Nanobody variants against the Vibrio phosphorelay protein LuxU

The target, LuxU: MKAVVNTDKIDELSRDIGEENLPMLFSIFIGELVDYAEALANGPTEQSEAEEQLKAISHSLKSSAASFGAERLCEFATRLDARYKTGEPINTDENRETMITCLHITKDEFIKLTE

The starting nanobody: EVQLVESGGGLVQPGGSLTLSCAASGFTFSTSNFAWYRQAPGKKRELVAYISSGGKTNYMDSVKGRFTISRDNAKNSVYLQMNSLRAEDTAVYYCAKLETPSGVLLLSGDLYWGQGTLVTVSS

The site lay on LuxU's helices, where a hydrophobic patch of Leu13, Ile17, Met24, Leu25, Ile28, Phe29 and Phe68 was bordered by several serines and the acidic Glu32 and Asp35. The nanobody's CDR2 followed the stretch from Met24 to Asp35, while CDR3 reached across to Ser60 and Phe68. Numbering is sequential along each chain, not by an antibody scheme. All structures and outcomes here are computational predictions, not assay results. Each trial mutated the template, meaning the best design so far.

Trial 1 combined Asn58→Asp, Thr100→Glu and Leu111→Ile. In CDR2, Asn58 had rested against LuxU's Met24 and Ile28 and hydrogen-bonded to Ser27; in CDR3, Thr100 had touched target Ser60, and Leu111 had no lasting contact. The variant ranked worse and could not be placed reliably. Two added carboxylates may have suited a partly acidic site poorly, but the mutations were not separated.

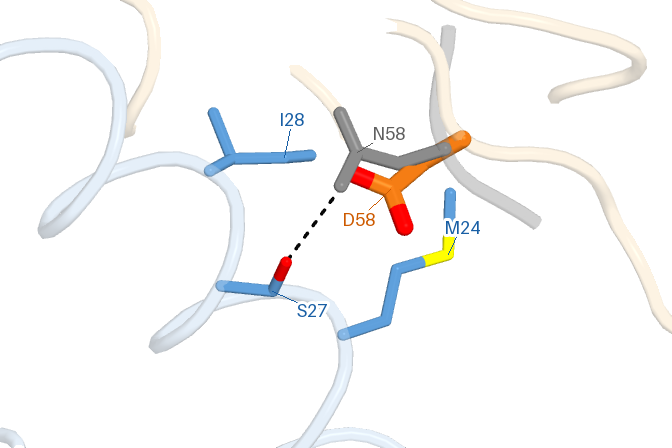
Asn58→Asp beside target Met24, Ser27 and Ile28, with the old side chain gray, the new one orange and the target's residues blue. Throughout, dashed lines are the polar contacts of just the one model drawn; the text counts only contacts that most of the models share.

Trial 2 made Pro101→Asn in CDR3, where the proline had leaned on target Glu32. The ranking was essentially unchanged. Asparagine only grazed Glu32, Tyr36 and Ser60, while the backbone of framework Arg45 and Leu47 gained hydrogen bonds to target Asn21, perhaps offsetting the looser packing.

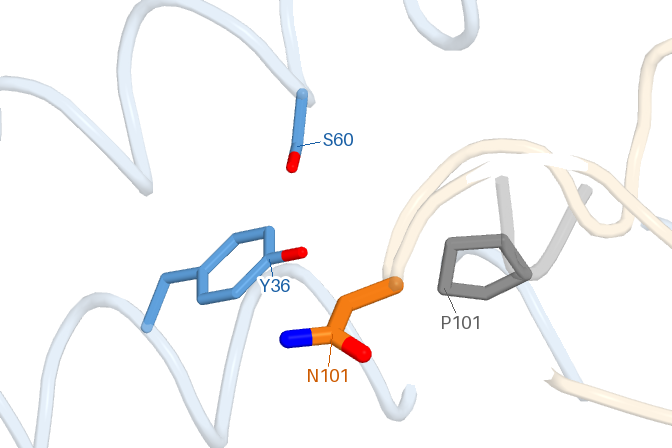
Pro101→Asn near target Tyr36 and Ser60, with the old binder laid onto the new pose.

Trial 3 brought together Tyr50→Asp, Lys56→Gln and Leu106→Arg. Tyr50 had covered target Ile28, Lys56 had formed a salt bridge with Asp35, and Leu106 had brushed Ser63 and Ser67. This set was expected to hurt badly. No dependable pose emerged, though trading an aromatic ring for a charge beside Ile28 and removing Asp35's partner were both plausible costs.

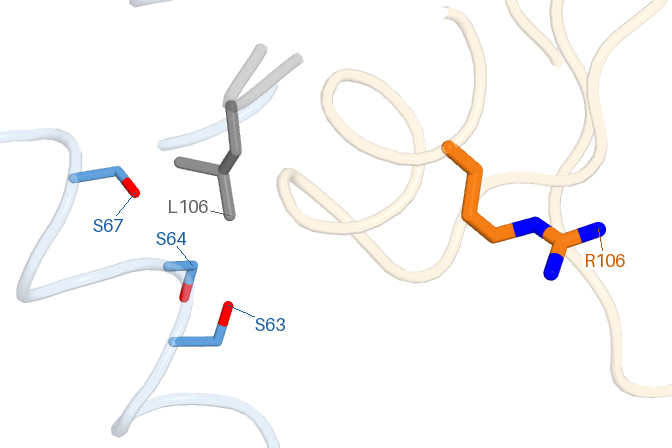
Leu106→Arg near target Ser63, Ser64 and Ser67, with the variant laid onto the earlier pose.

Trial 4 paired Tyr50→Glu, at the Ile28 contact, with Leu105→Ile, where the CDR3 leucine had sat against target Leu25 and Phe68. It ranked far worse, and its placement was uncertain. Both variants with an acid at position 50 had now fared badly, suggesting that Ile28 preferred a nonpolar cover, although neither acid was tested alone.

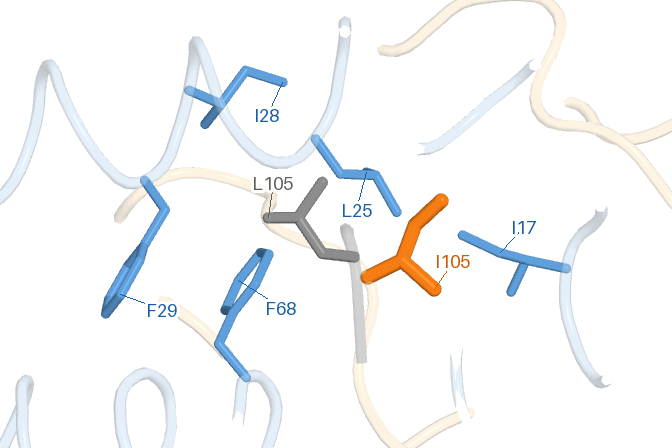
Leu105→Ile among target Ile17, Leu25, Ile28, Phe29 and Phe68.

Trial 5 tested Asn58→His, at the position facing target Met24, Ser27 and Ile28. It ranked level with the template and was not kept. Histidine packed against all three and preserved the hydrogen bond to Ser27, so it apparently did the same job.

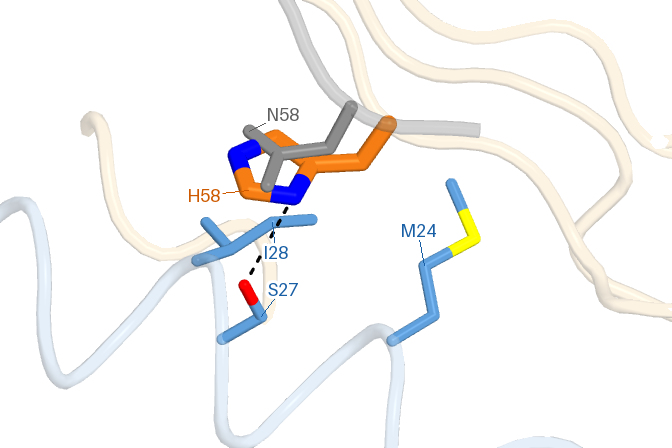
Asn58→His against target Met24, Ser27 and Ile28.

Trial 6 joined Lys56→Arg, at the salt bridge to target Asp35, with Gly103→Ser, at a CDR3 position without a stable contact. The pair ranked better and became the template. Arg56 kept the bridge, lay against target Gly31 and hydrogen-bonded to its backbone, while Ser103 found no partner. Elsewhere, binder Val104 met Ile28 and framework Glu46 no longer sat near the like-charged target Glu20, though Leu107 left Ile17 and Ser102 lost its backbone bond to Glu32. Arginine's broad guanidinium group, able to serve several acceptors, may explain the gain, but serine could also have altered the loop.

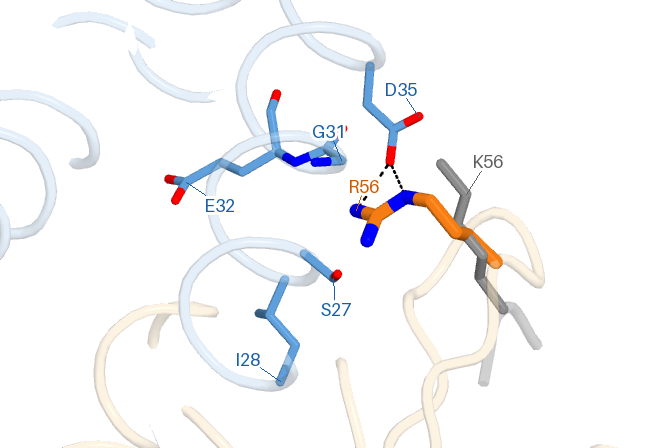
Lys56→Arg with target Gly31, Glu32 and Asp35.

Trial 7 introduced Ser52→Arg, Asn58→Leu and Ser102→Val. In the new template, Ser52 had skimmed target Asp35, Asn58 had lain on Met24, Ser27 and Ile28, and Ser102 had nestled against Ser64 and Phe68. The result was expected to be a much weaker binder. Arg52 reached Glu32 and bridged to Asp35, Leu58 retained Met24 and Ile28, and Val102 met Ser67 and Phe68. The nanobody shifted, however, gaining some CDR3 contacts while Val104 left Leu25 and Leu105 left Phe68. The extra salt bridge evidently did not outweigh the other changes.

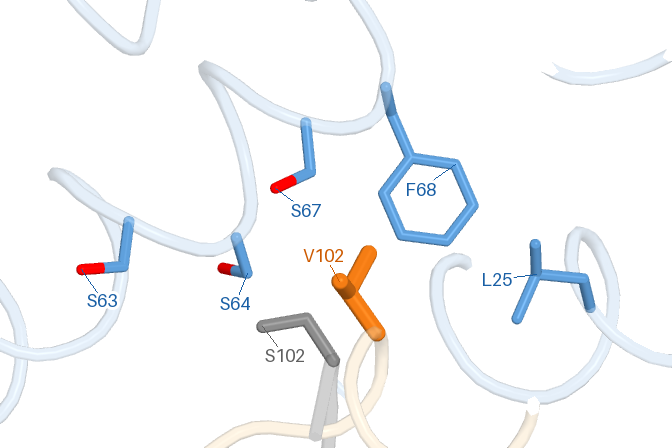
Ser102→Val near target Ser64, Ser67 and Phe68.

Trial 8 changed that same contact with target Ser64 and Phe68 on its own, through Ser102→Tyr. It ranked worse. Tyrosine touched the same residues, so the contacts offered no clear explanation, although the ring may have been awkward to accommodate.

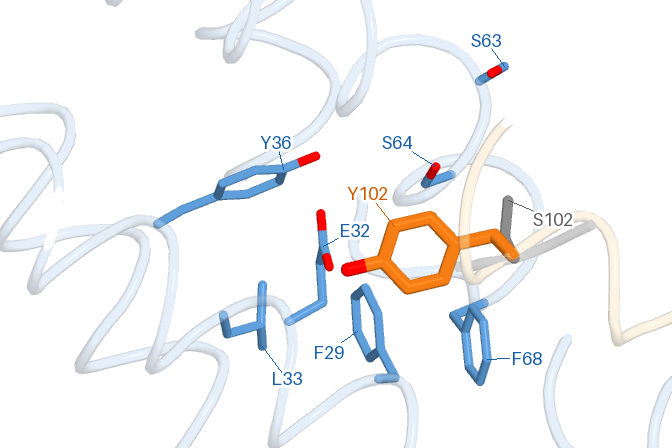
Ser102→Tyr among target Phe29, Glu32, Tyr36, Ser64 and Phe68.

Trial 9 put Ser102→His at the same spot beside Ser64 and Phe68. This too was expected to hurt. Histidine gave up both contacts for target Ser63. Together with valine and tyrosine, it suggested that a small polar side chain fitted this serine-rich surface best.

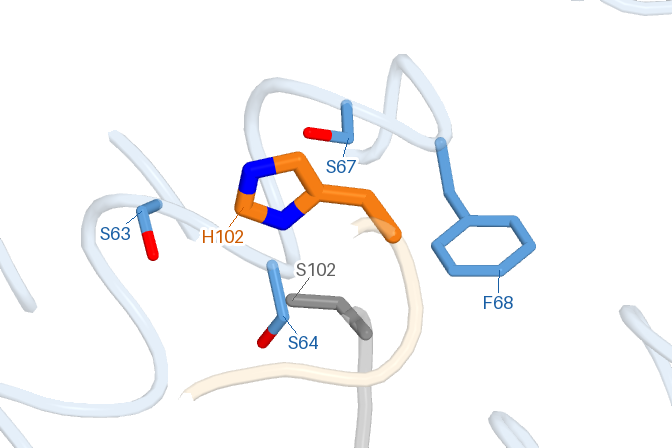
Ser102→His beside target Ser63, Ser64, Ser67 and Phe68.

Trial 10 made Asp110→Asn, at a CDR3 residue with no regular hold on LuxU. It made little difference to the ranking, and the template stayed. Asn110 was equally unengaged, and a new hydrogen bond from binder Ser108 to target Ser67 brought no evident benefit.

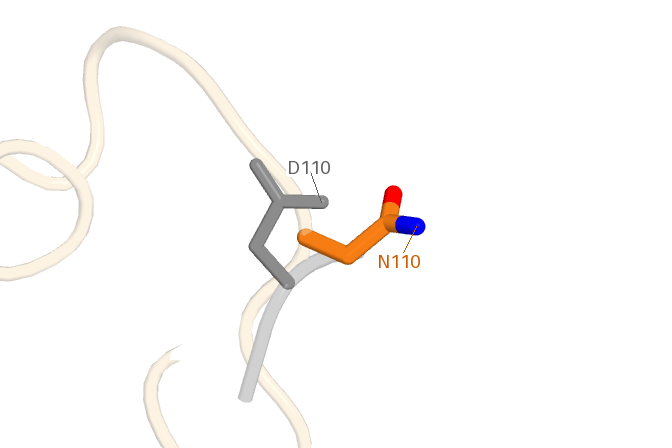
Asp110→Asn, with no target residue close enough to be drawn.

Trial 11 combined Tyr50→Gly, Asn58→Tyr and Ser102→Gly. Tyr50 had touched target Ile28, Asn58 had touched Met24, Ser27 and Ile28, and Ser102 had met Ser64 and Phe68. The variant ranked worse. In a shifted pose, Gly50 made no lasting contact, Tyr58 kept Met24 and Ile28 but not Ser27, Gly102 only grazed Ile28 and Phe68, and binder Val104 left Leu25. The added ring probably could not make up for two deleted side chains.

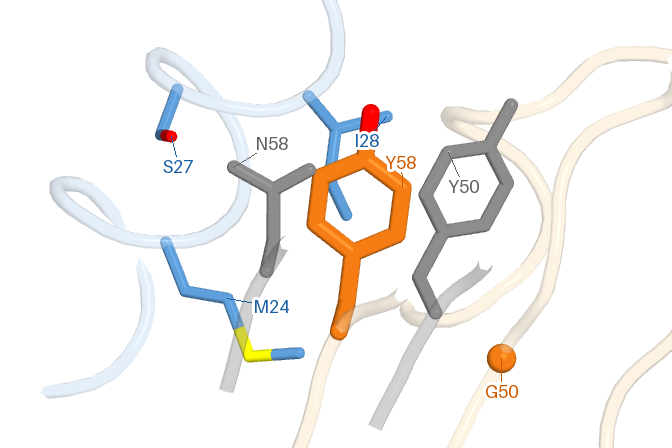
Asn58→Tyr and Tyr50→Gly near target Met24, Ser27 and Ile28.

Trial 12 made Leu105→Ala, shortening a side chain that had packed against target Leu25, Ser67 and Phe68. The variant was expected to be a much stronger binder and became the template. Ala105 itself had no stable contact, but the pose moved. Ser103 now hydrogen-bonded to target Glu32 through both backbone and side chain, and Asn58 bonded to the backbone of Ser27, while the packing of Asn58 on Met24, Pro101 on Glu32 and Ser102 on Ser64 was lost. In this arrangement binder Leu106 and Leu107 covered the hydrophobic patch. Removing one leucine probably let the loop settle so that its neighbours fitted better.

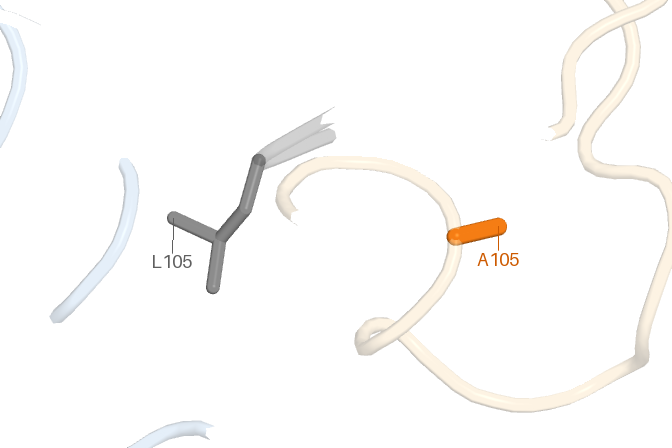
Leu105→Ala, with the old binder laid onto the new pose and no target residue close enough to be drawn.

Trial 13 paired Ser103→Gln with Leu107→Pro. Ser103 had held target Glu32, and Leu107 had sat among Leu13, Leu25, Ser67 and Phe68. The pair ranked far worse. Neither new residue kept a contact, binder Leu106 came off Leu25 and Ile28, and several contacts of the earlier pose returned. Glutamine may have been too long for serine's bonding geometry, and proline too short and restrictive to replace leucine; either could have unseated the loop.

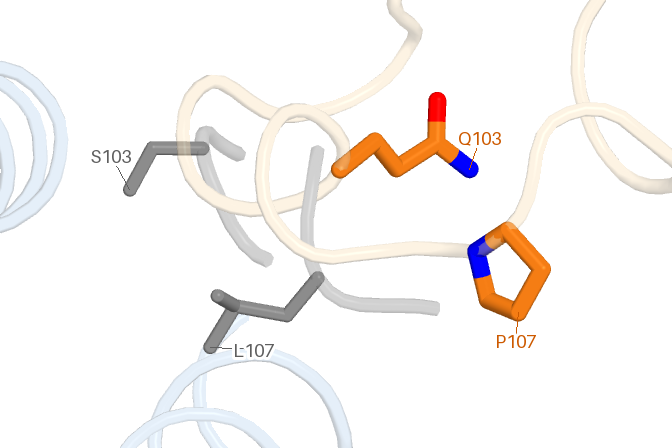
Leu107→Pro and Ser103→Gln, with the old binder laid onto the new pose and no target residue near enough to show.

Trial 14 made Arg56→Tyr and Asn58→Asp. Arg56 had engaged target Gly31 and Asp35, while Asn58 had bonded to Ser27 and touched Ile28. Together they were expected to hurt considerably. Tyr56 turned to Ser27 and Ile28, and Asp58 touched Met24 and bonded to Ser27's side chain but no longer its backbone. Losing the salt bridge while adding negative charge was a likely cause.

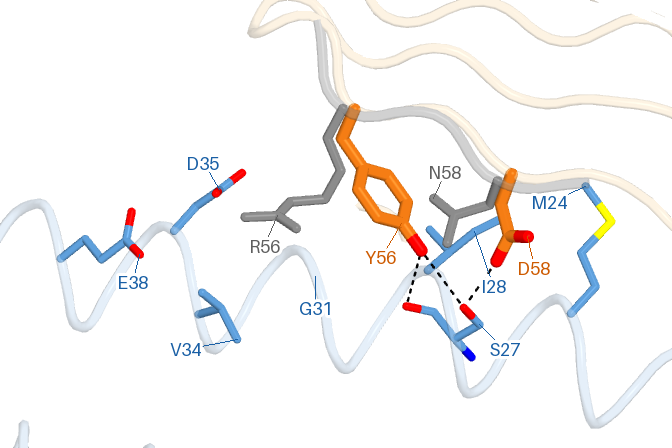
Arg56→Tyr and Asn58→Asp along target Met24, Ser27, Ile28, Gly31 and Asp35.

Trial 15 combined Arg56→Phe, Ser103→Asp and Leu107→Tyr, at the respective contacts with target Gly31 and Asp35, with Glu32, and with the patch around Leu25. It ranked far below the template. Phe56 and Asp103 had no settled partners, Tyr107 lay on Ile17, and the pose shifted, taking binder Leu106 off Leu25 and Ile28. Phenylalanine cannot form a salt bridge and aspartate would tend to repel Glu32, so several penalties may have added up.

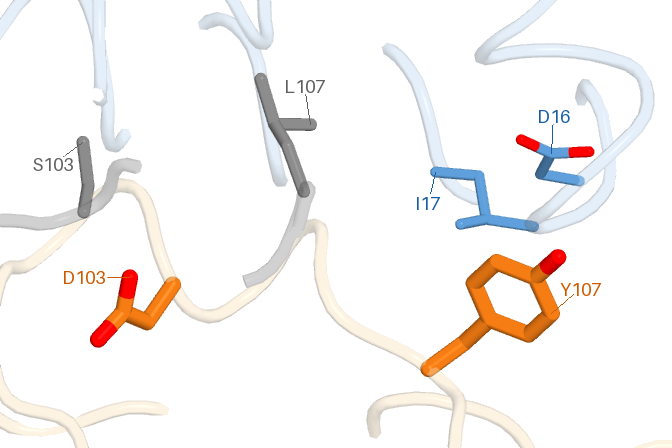
Leu107→Tyr and Ser103→Asp with target Asp16 and Ile17, the old binder laid onto the new pose.

Trial 16 introduced Ser52→Asn, Thr100→Asp and Val104→Ala. Only Val104 had made a consistent contact, with target Ser64. The set was expected to help and became the template. Asn52 hydrogen-bonded to Asp35, Ala104 fitted against Ser63 and Ser64, and Asp100 stayed unengaged. Binder Ser102 also gained packing on Ser60 and hydrogen bonds to the backbones of Ser60 and Ser64. Asparagine's reach and a closer approach allowed by alanine may both have contributed, but neither was isolated.

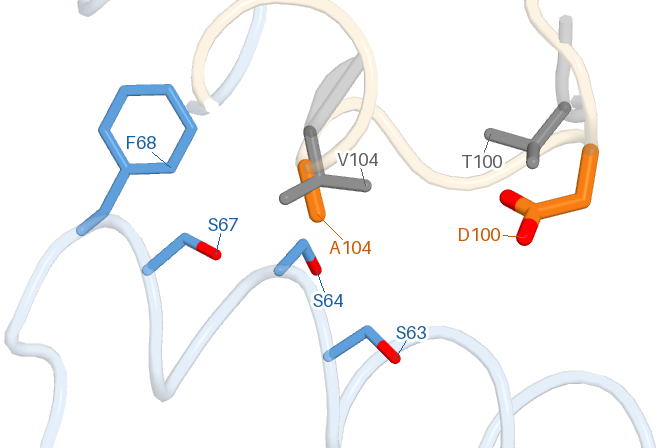
Val104→Ala and Thr100→Asp with target Ser63, Ser64, Ser67 and Phe68.

Trial 17 made Leu107→Ile, where leucine had touched target Leu13, Leu25, Ser67 and Phe68. It ranked about the same, and leucine was retained. Isoleucine lost only Leu25, suggesting that either aliphatic shape could serve.

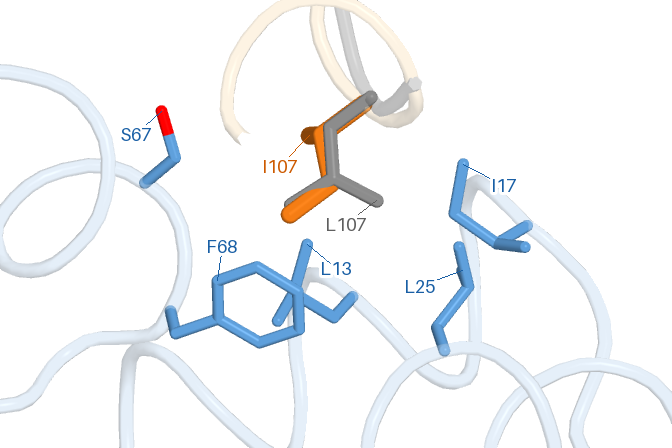
Leu107→Ile among target Leu13, Ile17, Leu25, Ser67 and Phe68.

The best design was therefore that of trial 16, carrying Ser52→Asn, Lys56→Arg, Thr100→Asp, Gly103→Ser, Val104→Ala and Leu105→Ala. It ranked far better than the start, and its interface was predicted with confidence.

Its sequence: EVQLVESGGGLVQPGGSLTLSCAASGFTFSTSNFAWYRQAPGKKRELVAYINSGGRTNYMDSVKGRFTISRDNAKNSVYLQMNSLRAEDTAVYYCAKLEDPSSAALLSGDLYWGQGTLVTVSS

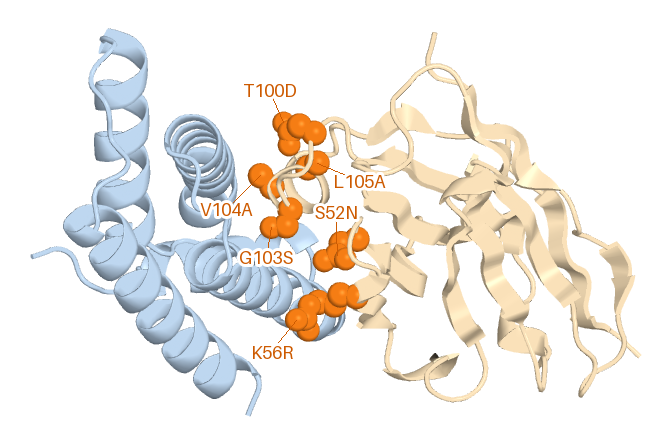
The final complex, with LuxU pale blue, the nanobody pale orange and side chains that differ from the start as orange spheres.

Overall, the predictions favored a binder that covered LuxU's hydrophobic patch and offered hydrogen-bond donors to its acidic edge. In and beside CDR2, that meant Leu47 on target Met24, an aromatic Tyr50 on Ile28, a positive Arg56 and polar Asn52 at Asp35, and a neutral hydrogen-bonding residue at position 58 for Ser27. In CDR3, it meant small residues from 102 to 105, with Ser102 bonding to the target's backbone and Ser103 to Glu32, followed by aliphatic side chains at 106 and 107 over Leu13, Leu25, Ile28 and Phe68. Single mutations argued against aromatic rings at 102 and for alanine over leucine at 105, even though that leucine had looked well packed. Combined mutations argued, less directly, against acids at 50, 58 or 103, losing the positive charge at 56, and proline or tyrosine at 107.